Interviewer: The target is a glyoxalase from Alphaproteobacteria: MRVADAYPLITTSALAATRDFHVRHLGATVVFEASWFVMLQLPAEDGGRPFTVAYMTPEHPSTPPGPEAFDGKGMILTLQVASADKAHTALKAGGAPIVYGPADEPWGQRRFMTRDPAGVLIDVVEQTQPQAGFWERYGVKAD

The starting antibody Fv, numbered sequentially along each chain, is: VH: DVQLQQSGAELVRPGASVKLSCKASGYKFTNYIMHWVKQTPVHGLEWIGAILMSKGIPAYSQKFKGKATKTADKSSSTAYMELRSLTSEDSAVYYCTITTLRTLAFEYWGQGTLVTVSS VL: DIVMTQSPKSMSMSVGERVTLSCKASENIYTNVSWYQQKPEQSPKLLIYGASKRYTGVPDRFTGSGSATDFTLTLSSVQAEDLADYYCGQLFQSERTFGAGTKLELK

Designer: All structures and binding effects here are computed predictions rather than measurements.

Interviewer: Is heavy-chain L52P with light-chain N32M, L91D and F92R likely to hurt the interaction?

Designer: Yes, it is predicted to hurt badly, so the start remains the running best. Heavy-chain L52 rests against target F32, F37 and M39, while light-chain N32 hydrogen-bonds to target T29 and light-chain F92 meets target V23. The variant has no reliable pose, so the damage can't be traced to any one mutation.

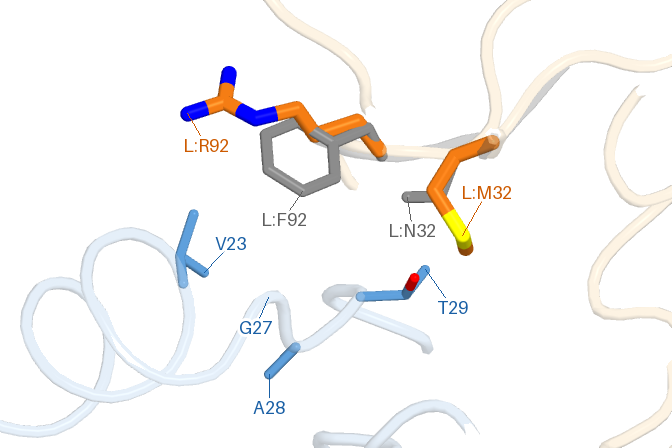
Light-chain F92R and N32M overlaid on the earlier pose near target V23 and T29, with old side chains gray, new ones orange and target residues blue. In every panel, a dashed line is a polar contact in that particular model; the discussion ignores those that don't recur across predictions.

Interviewer: Is light-chain S94F an upgrade?

Designer: No, more of a predicted sidegrade, and it isn't kept. Serine's hydrogen bond to target E33 gives way to packing across V31, F32 and E33. Heavy-chain contacts with target F32 and Q41 are lost, perhaps cancelling the gain.

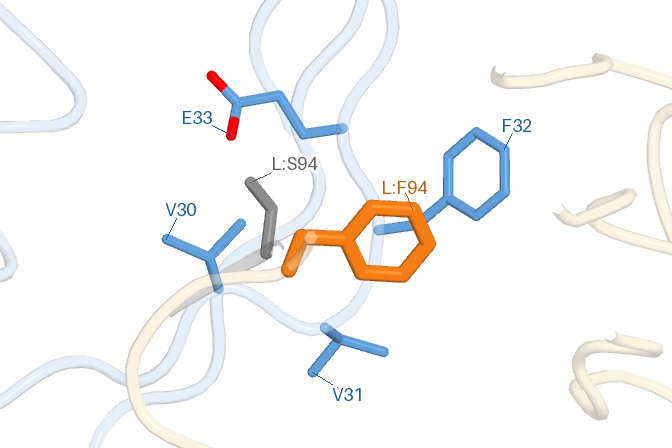
Light-chain S94F beside target V30 through E33.

Interviewer: Classify heavy-chain F29S with light-chain L91F, Q93I and S94K: enhancing, neutral or detrimental?

Designer: Enhancing, by prediction, and this becomes the running best. Light-chain I93 now grazes target V30, and light-chain 91 stays marginal. Yet heavy-chain 29 loosens from target A4, and light-chain 94 loses its hydrogen bond to target E33. The contacts don't explain the improvement.

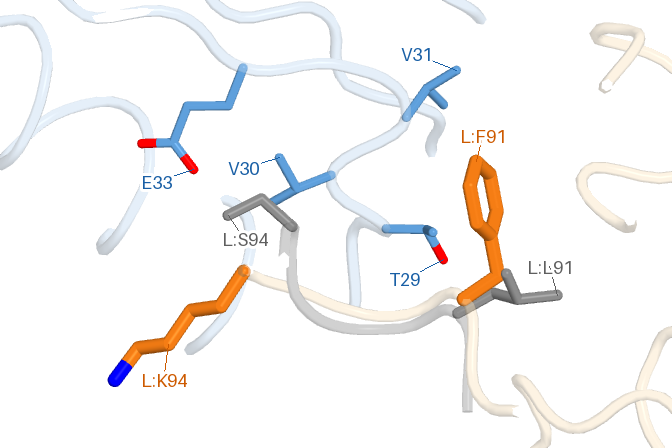
Light-chain S94K and L91F near target T29, V30, V31 and E33.

Interviewer: Would heavy-chain S54M, A59L and L101Q with light-chain F92W hurt?

Designer: Yes, predicted binding falls sharply, and no dependable pose emerges. In the running best, heavy-chain A59 sits against target F32, heavy-chain L101's backbone bonds to target Q41, and light-chain F92 touches target V23. Larger side chains at 59 or 92 might crowd the interface, but neither is isolated.

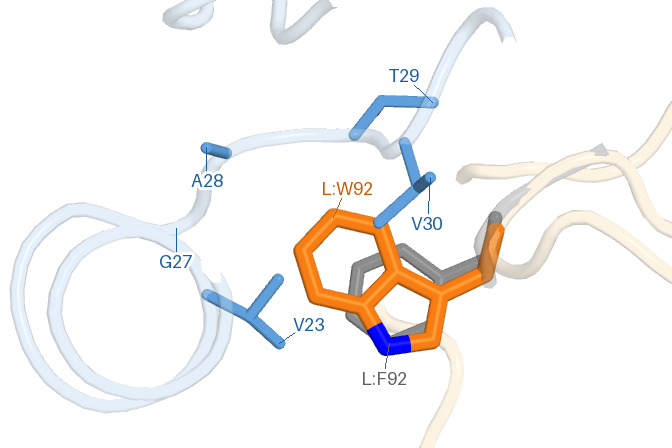
Light-chain F92W overlaid on the earlier pose near target V23, T29 and V30.

Interviewer: Are heavy-chain L52P and K55R an upgrade?

Designer: No, a large predicted downgrade, with the binding position uncertain. Both original residues touch target F37, and leucine also covers F32 and M39. Proline is shorter and constrains the backbone, so it may spoil this hydrophobic fit, though arginine could contribute.

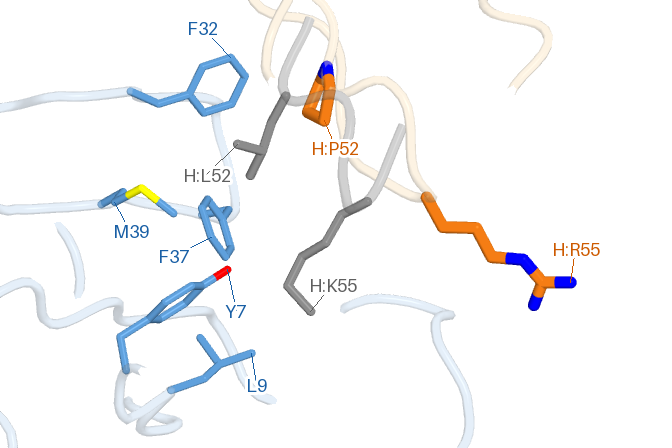
Heavy-chain K55R and L52P overlaid on the earlier pose near target F32, F37 and M39.

Interviewer: How would you classify light-chain F91G with R96Y?

Designer: Strongly detrimental in the prediction. Arginine hydrogen-bonds to the target backbone at V30 and V31, whereas tyrosine keeps only the link to V31. Arginine's branched donor group probably suits this strand better. Light-chain 91 hardly meets the target either way, but glycine could loosen its loop.

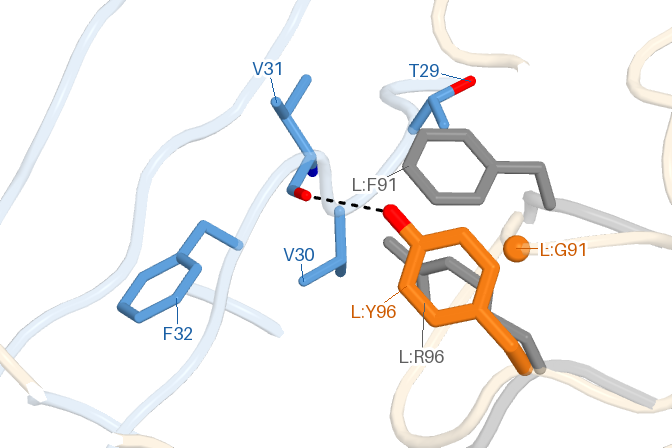
Light-chain R96Y and F91G beside target T29 through F32.

Interviewer: Are heavy-chain N31K and I33Y with light-chain Y30I and N32H likely to do harm?

Designer: Yes, severe harm is expected, and the variant can't be placed reliably. It replaces heavy-chain N31 and light-chain N32, which hydrogen-bond to target D5 and T29 respectively, and heavy-chain I33, which lies against target V31 and F32. Light-chain Y30 is only peripheral here. Either polar pairing or hydrophobic fit could be suffering.

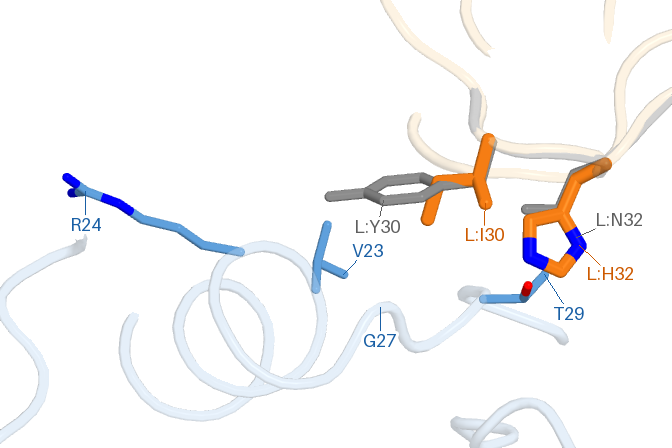
Light-chain N32H and Y30I overlaid on the earlier pose near target V23, R24, G27 and T29.

Interviewer: Is heavy-chain I57K with light-chain R96Y a step up?

Designer: No, a long step down in predicted binding, without a trustworthy pose. Heavy-chain I57 nestles among target F32, W36 and F37, where burying lysine's charge could be costly. R96Y also appears in an earlier poor variant, so the blame can't be divided.

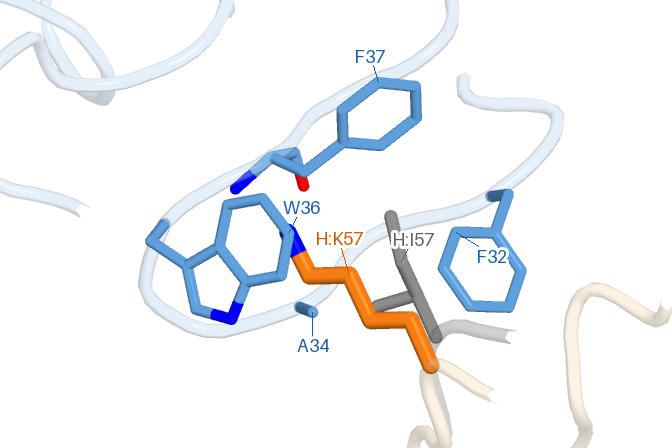
Heavy-chain I57K overlaid on the earlier pose near target F32, W36 and F37.

Interviewer: Is light-chain K94F enhancing, neutral or detrimental?

Designer: Detrimental, as modelled. Lysine only brushes target E33, while phenylalanine spreads across V30 through E33. However, light-chain F92 loses its backbone bond to target V30, and light-chain R96 its bonds to target V30 and V31. The ring seems to gain packing at the expense of strand recognition.

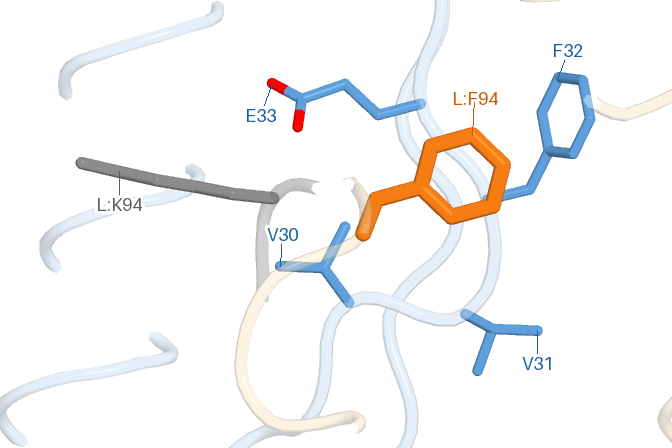
Light-chain K94F beside target V30 through E33.

Interviewer: Is light-chain N32R likely to weaken the interaction?

Designer: No, it is predicted to stay about the same, so asparagine remains. Arginine preserves the contacts with target T29 and reaches the backbone of G27. Light-chain F92 and R96 lose their bonds to target V30, which may offset that.

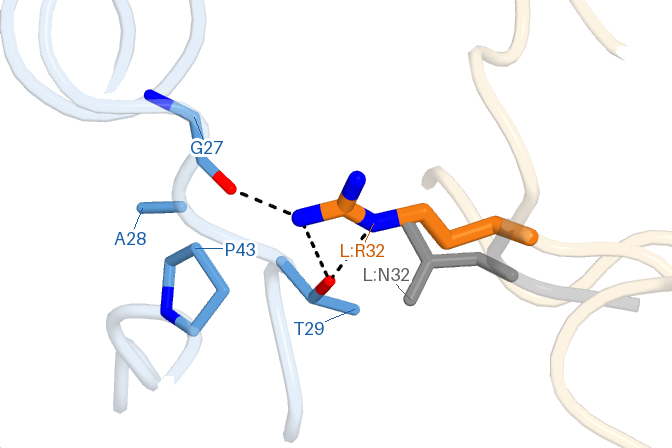
Light-chain N32R near target G27, A28, T29 and P43.

Interviewer: Are light-chain Y55F and I93M an upgrade?

Designer: Yes, a predicted upgrade, and both carry forward. Where isoleucine skims target V30, the longer, flexible methionine settles against V23 and V30. Heavy-chain L101 also gains target T52, and light-chain Y30 regains target G27. Light-chain 55 has no lasting target contact before or after, though an indirect contribution remains possible.

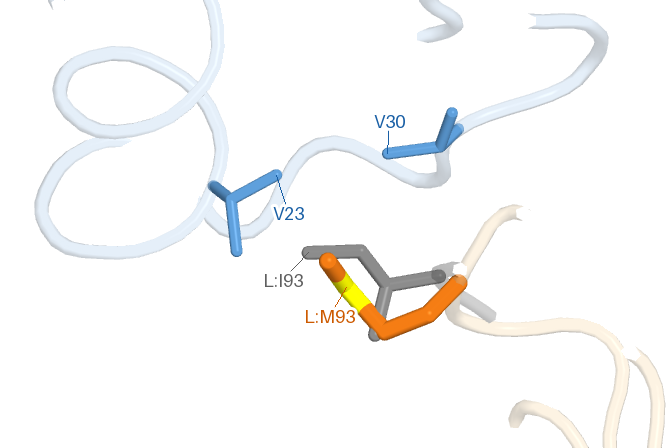
Light-chain I93M beside target V23 and V30.

Interviewer: Classify heavy-chain T103I and L104I with light-chain F92K and K94M.

Designer: Detrimental to computed affinity. Heavy-chain 103 stays off the target, and 104 keeps its partners. Light-chain 92 retains target V23 but loses T29 and the backbone bond to V30. Light-chain M94 reaches target F32 while heavy-chain A50 loses it. The losses plausibly outweigh the new packing.

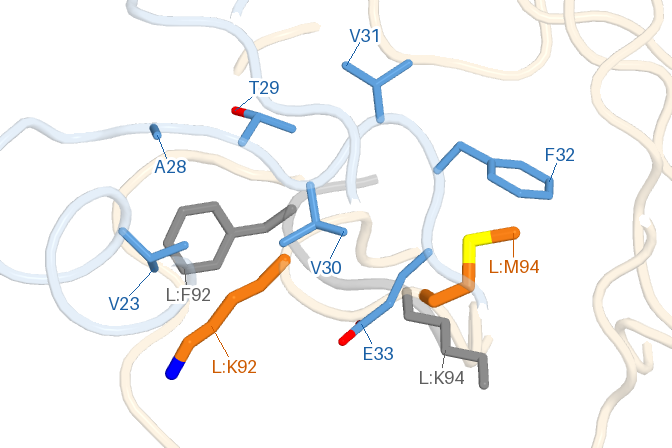
Light-chain F92K and K94M near target V23, T29, V30, F32 and E33.

Interviewer: Would light-chain F92L hurt?

Designer: No, it is actually predicted to help, and it joins the running best. Leucine gives up packing on target T29 but keeps V23 and the backbone bond to V30. Light-chain Y30 gains hydrogen bonds to the target backbone at V23 and R24, perhaps because the smaller leucine leaves it room.

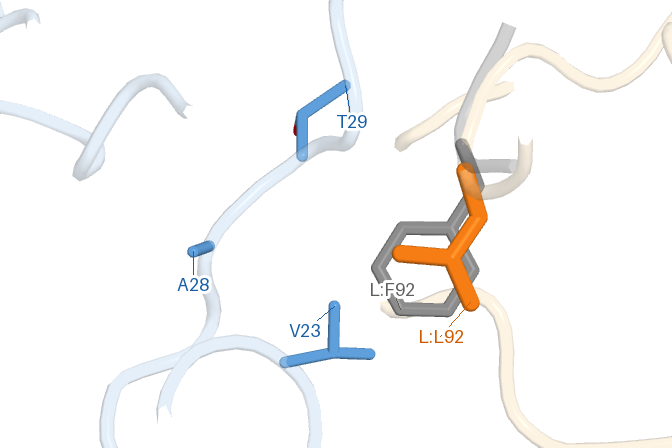
Light-chain F92L near target V23, A28 and T29.

Interviewer: Are heavy-chain I51F and P58F with light-chain N32H and L92Y an upgrade?

Designer: No, a major downgrade by prediction. The heavy-chain positions remain marginal contacts, and histidine still bonds to target T29. But light-chain 92 loses its backbone bond to target V30, light-chain Y30 loses its bond to target V23, and heavy-chain K55 leaves target F37. Added aromatic bulk may displace these loops.

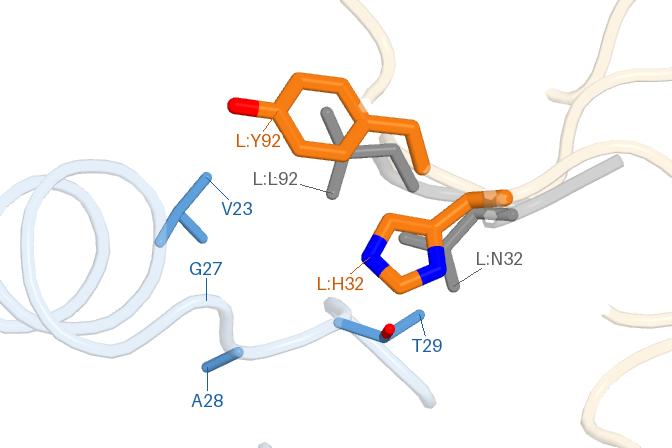
Light-chain L92Y and N32H near target V23, G27, A28 and T29.

Interviewer: Light-chain M93V with K94M: enhancing, neutral or detrimental?

Designer: Highly detrimental, as computed. Valine loses target V23 and scarcely reaches V30, suggesting that length matters at 93. Methionine at 94 again picks up target F32 as heavy-chain A50 loses it, so either mutation could be responsible.

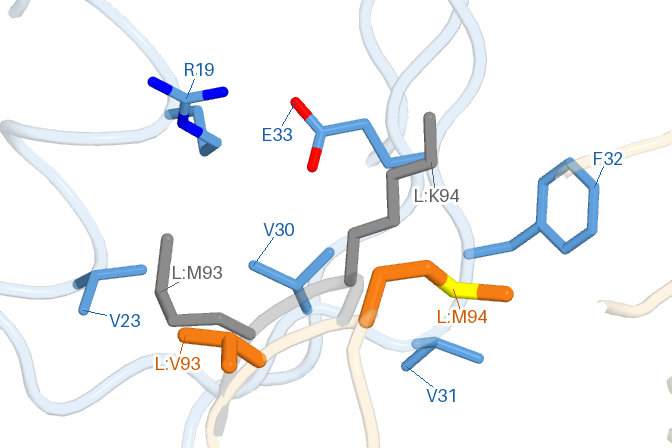
Light-chain K94M and M93V near target V23, V30, F32 and E33.

Interviewer: Is light-chain Y30R likely to hurt?

Designer: No, predicted binding is about level, and tyrosine stays. Both touch target G27. Tyrosine bonds to the target backbone at V23 and R24, and arginine at V23, G27 and A28, so either long hydrogen-bond donor appears to serve.

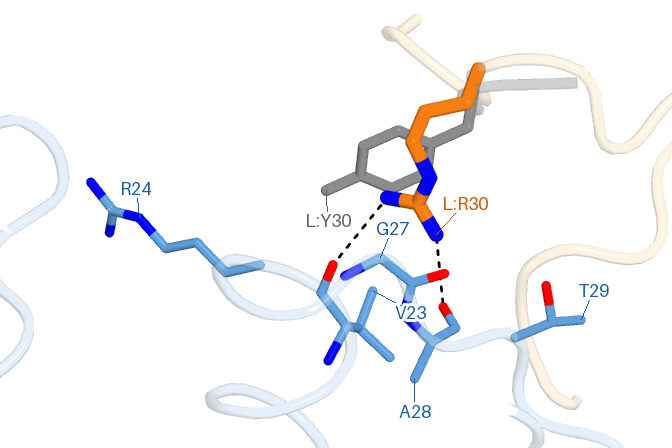
Light-chain Y30R near target V23, R24, G27 and A28.

Interviewer: Which design is best overall?

Designer: The one carrying heavy-chain F29S and light-chain Y55F, L91F, F92L, Q93M and S94K. It is predicted to bind far better than the start, with a confidently modelled interface: VH: DVQLQQSGAELVRPGASVKLSCKASGYKSTNYIMHWVKQTPVHGLEWIGAILMSKGIPAYSQKFKGKATKTADKSSSTAYMELRSLTSEDSAVYYCTITTLRTLAFEYWGQGTLVTVSS VL: DIVMTQSPKSMSMSVGERVTLSCKASENIYTNVSWYQQKPEQSPKLLIYGASKRFTGVPDRFTGSGSATDFTLTLSSVQAEDLADYYCGQFLMKERTFGAGTKLELK

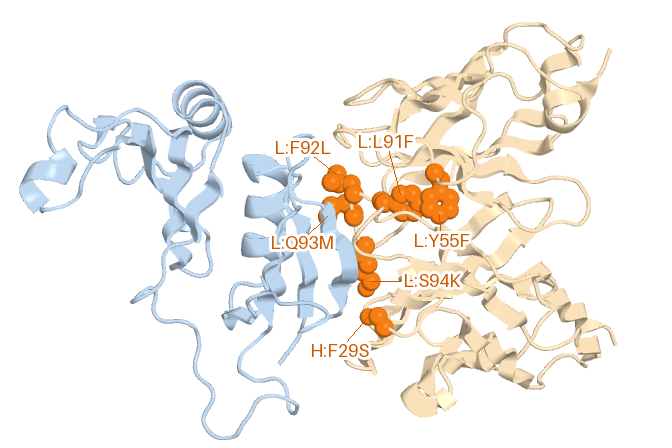
The final complex, with the target pale blue, the binder pale orange and side chains that differ from the start as orange spheres.

Interviewer: What does this target want from a binder?

Designer: The predictions favor hydrophobic cover for target V31, F32, W36, F37 and M39, supplied by aliphatic heavy-chain I33, L52, I57, L101 and L104 and the small A50 and A59. They also favor hydrogen bonds along target T29 to V31, from light-chain N32, R96 and the backbone of 92.

Around target V23, they favor leucine over phenylalanine at light-chain 92, the only improvement isolated to one mutation. A long, flexible hydrophobic residue seems to suit light-chain 93, and tyrosine or arginine suits light-chain 30. At light-chain 94, beside the acidic target E33, lysine fares better than phenylalanine.

Judging only from combined mutations, they disfavor proline at heavy-chain 52, lysine at heavy-chain 57, tyrosine at light-chain 96, and positively charged or larger aromatic residues at light-chain 92. Extra packing is not predicted to pay when it costs the hydrogen bonds to the target's strand.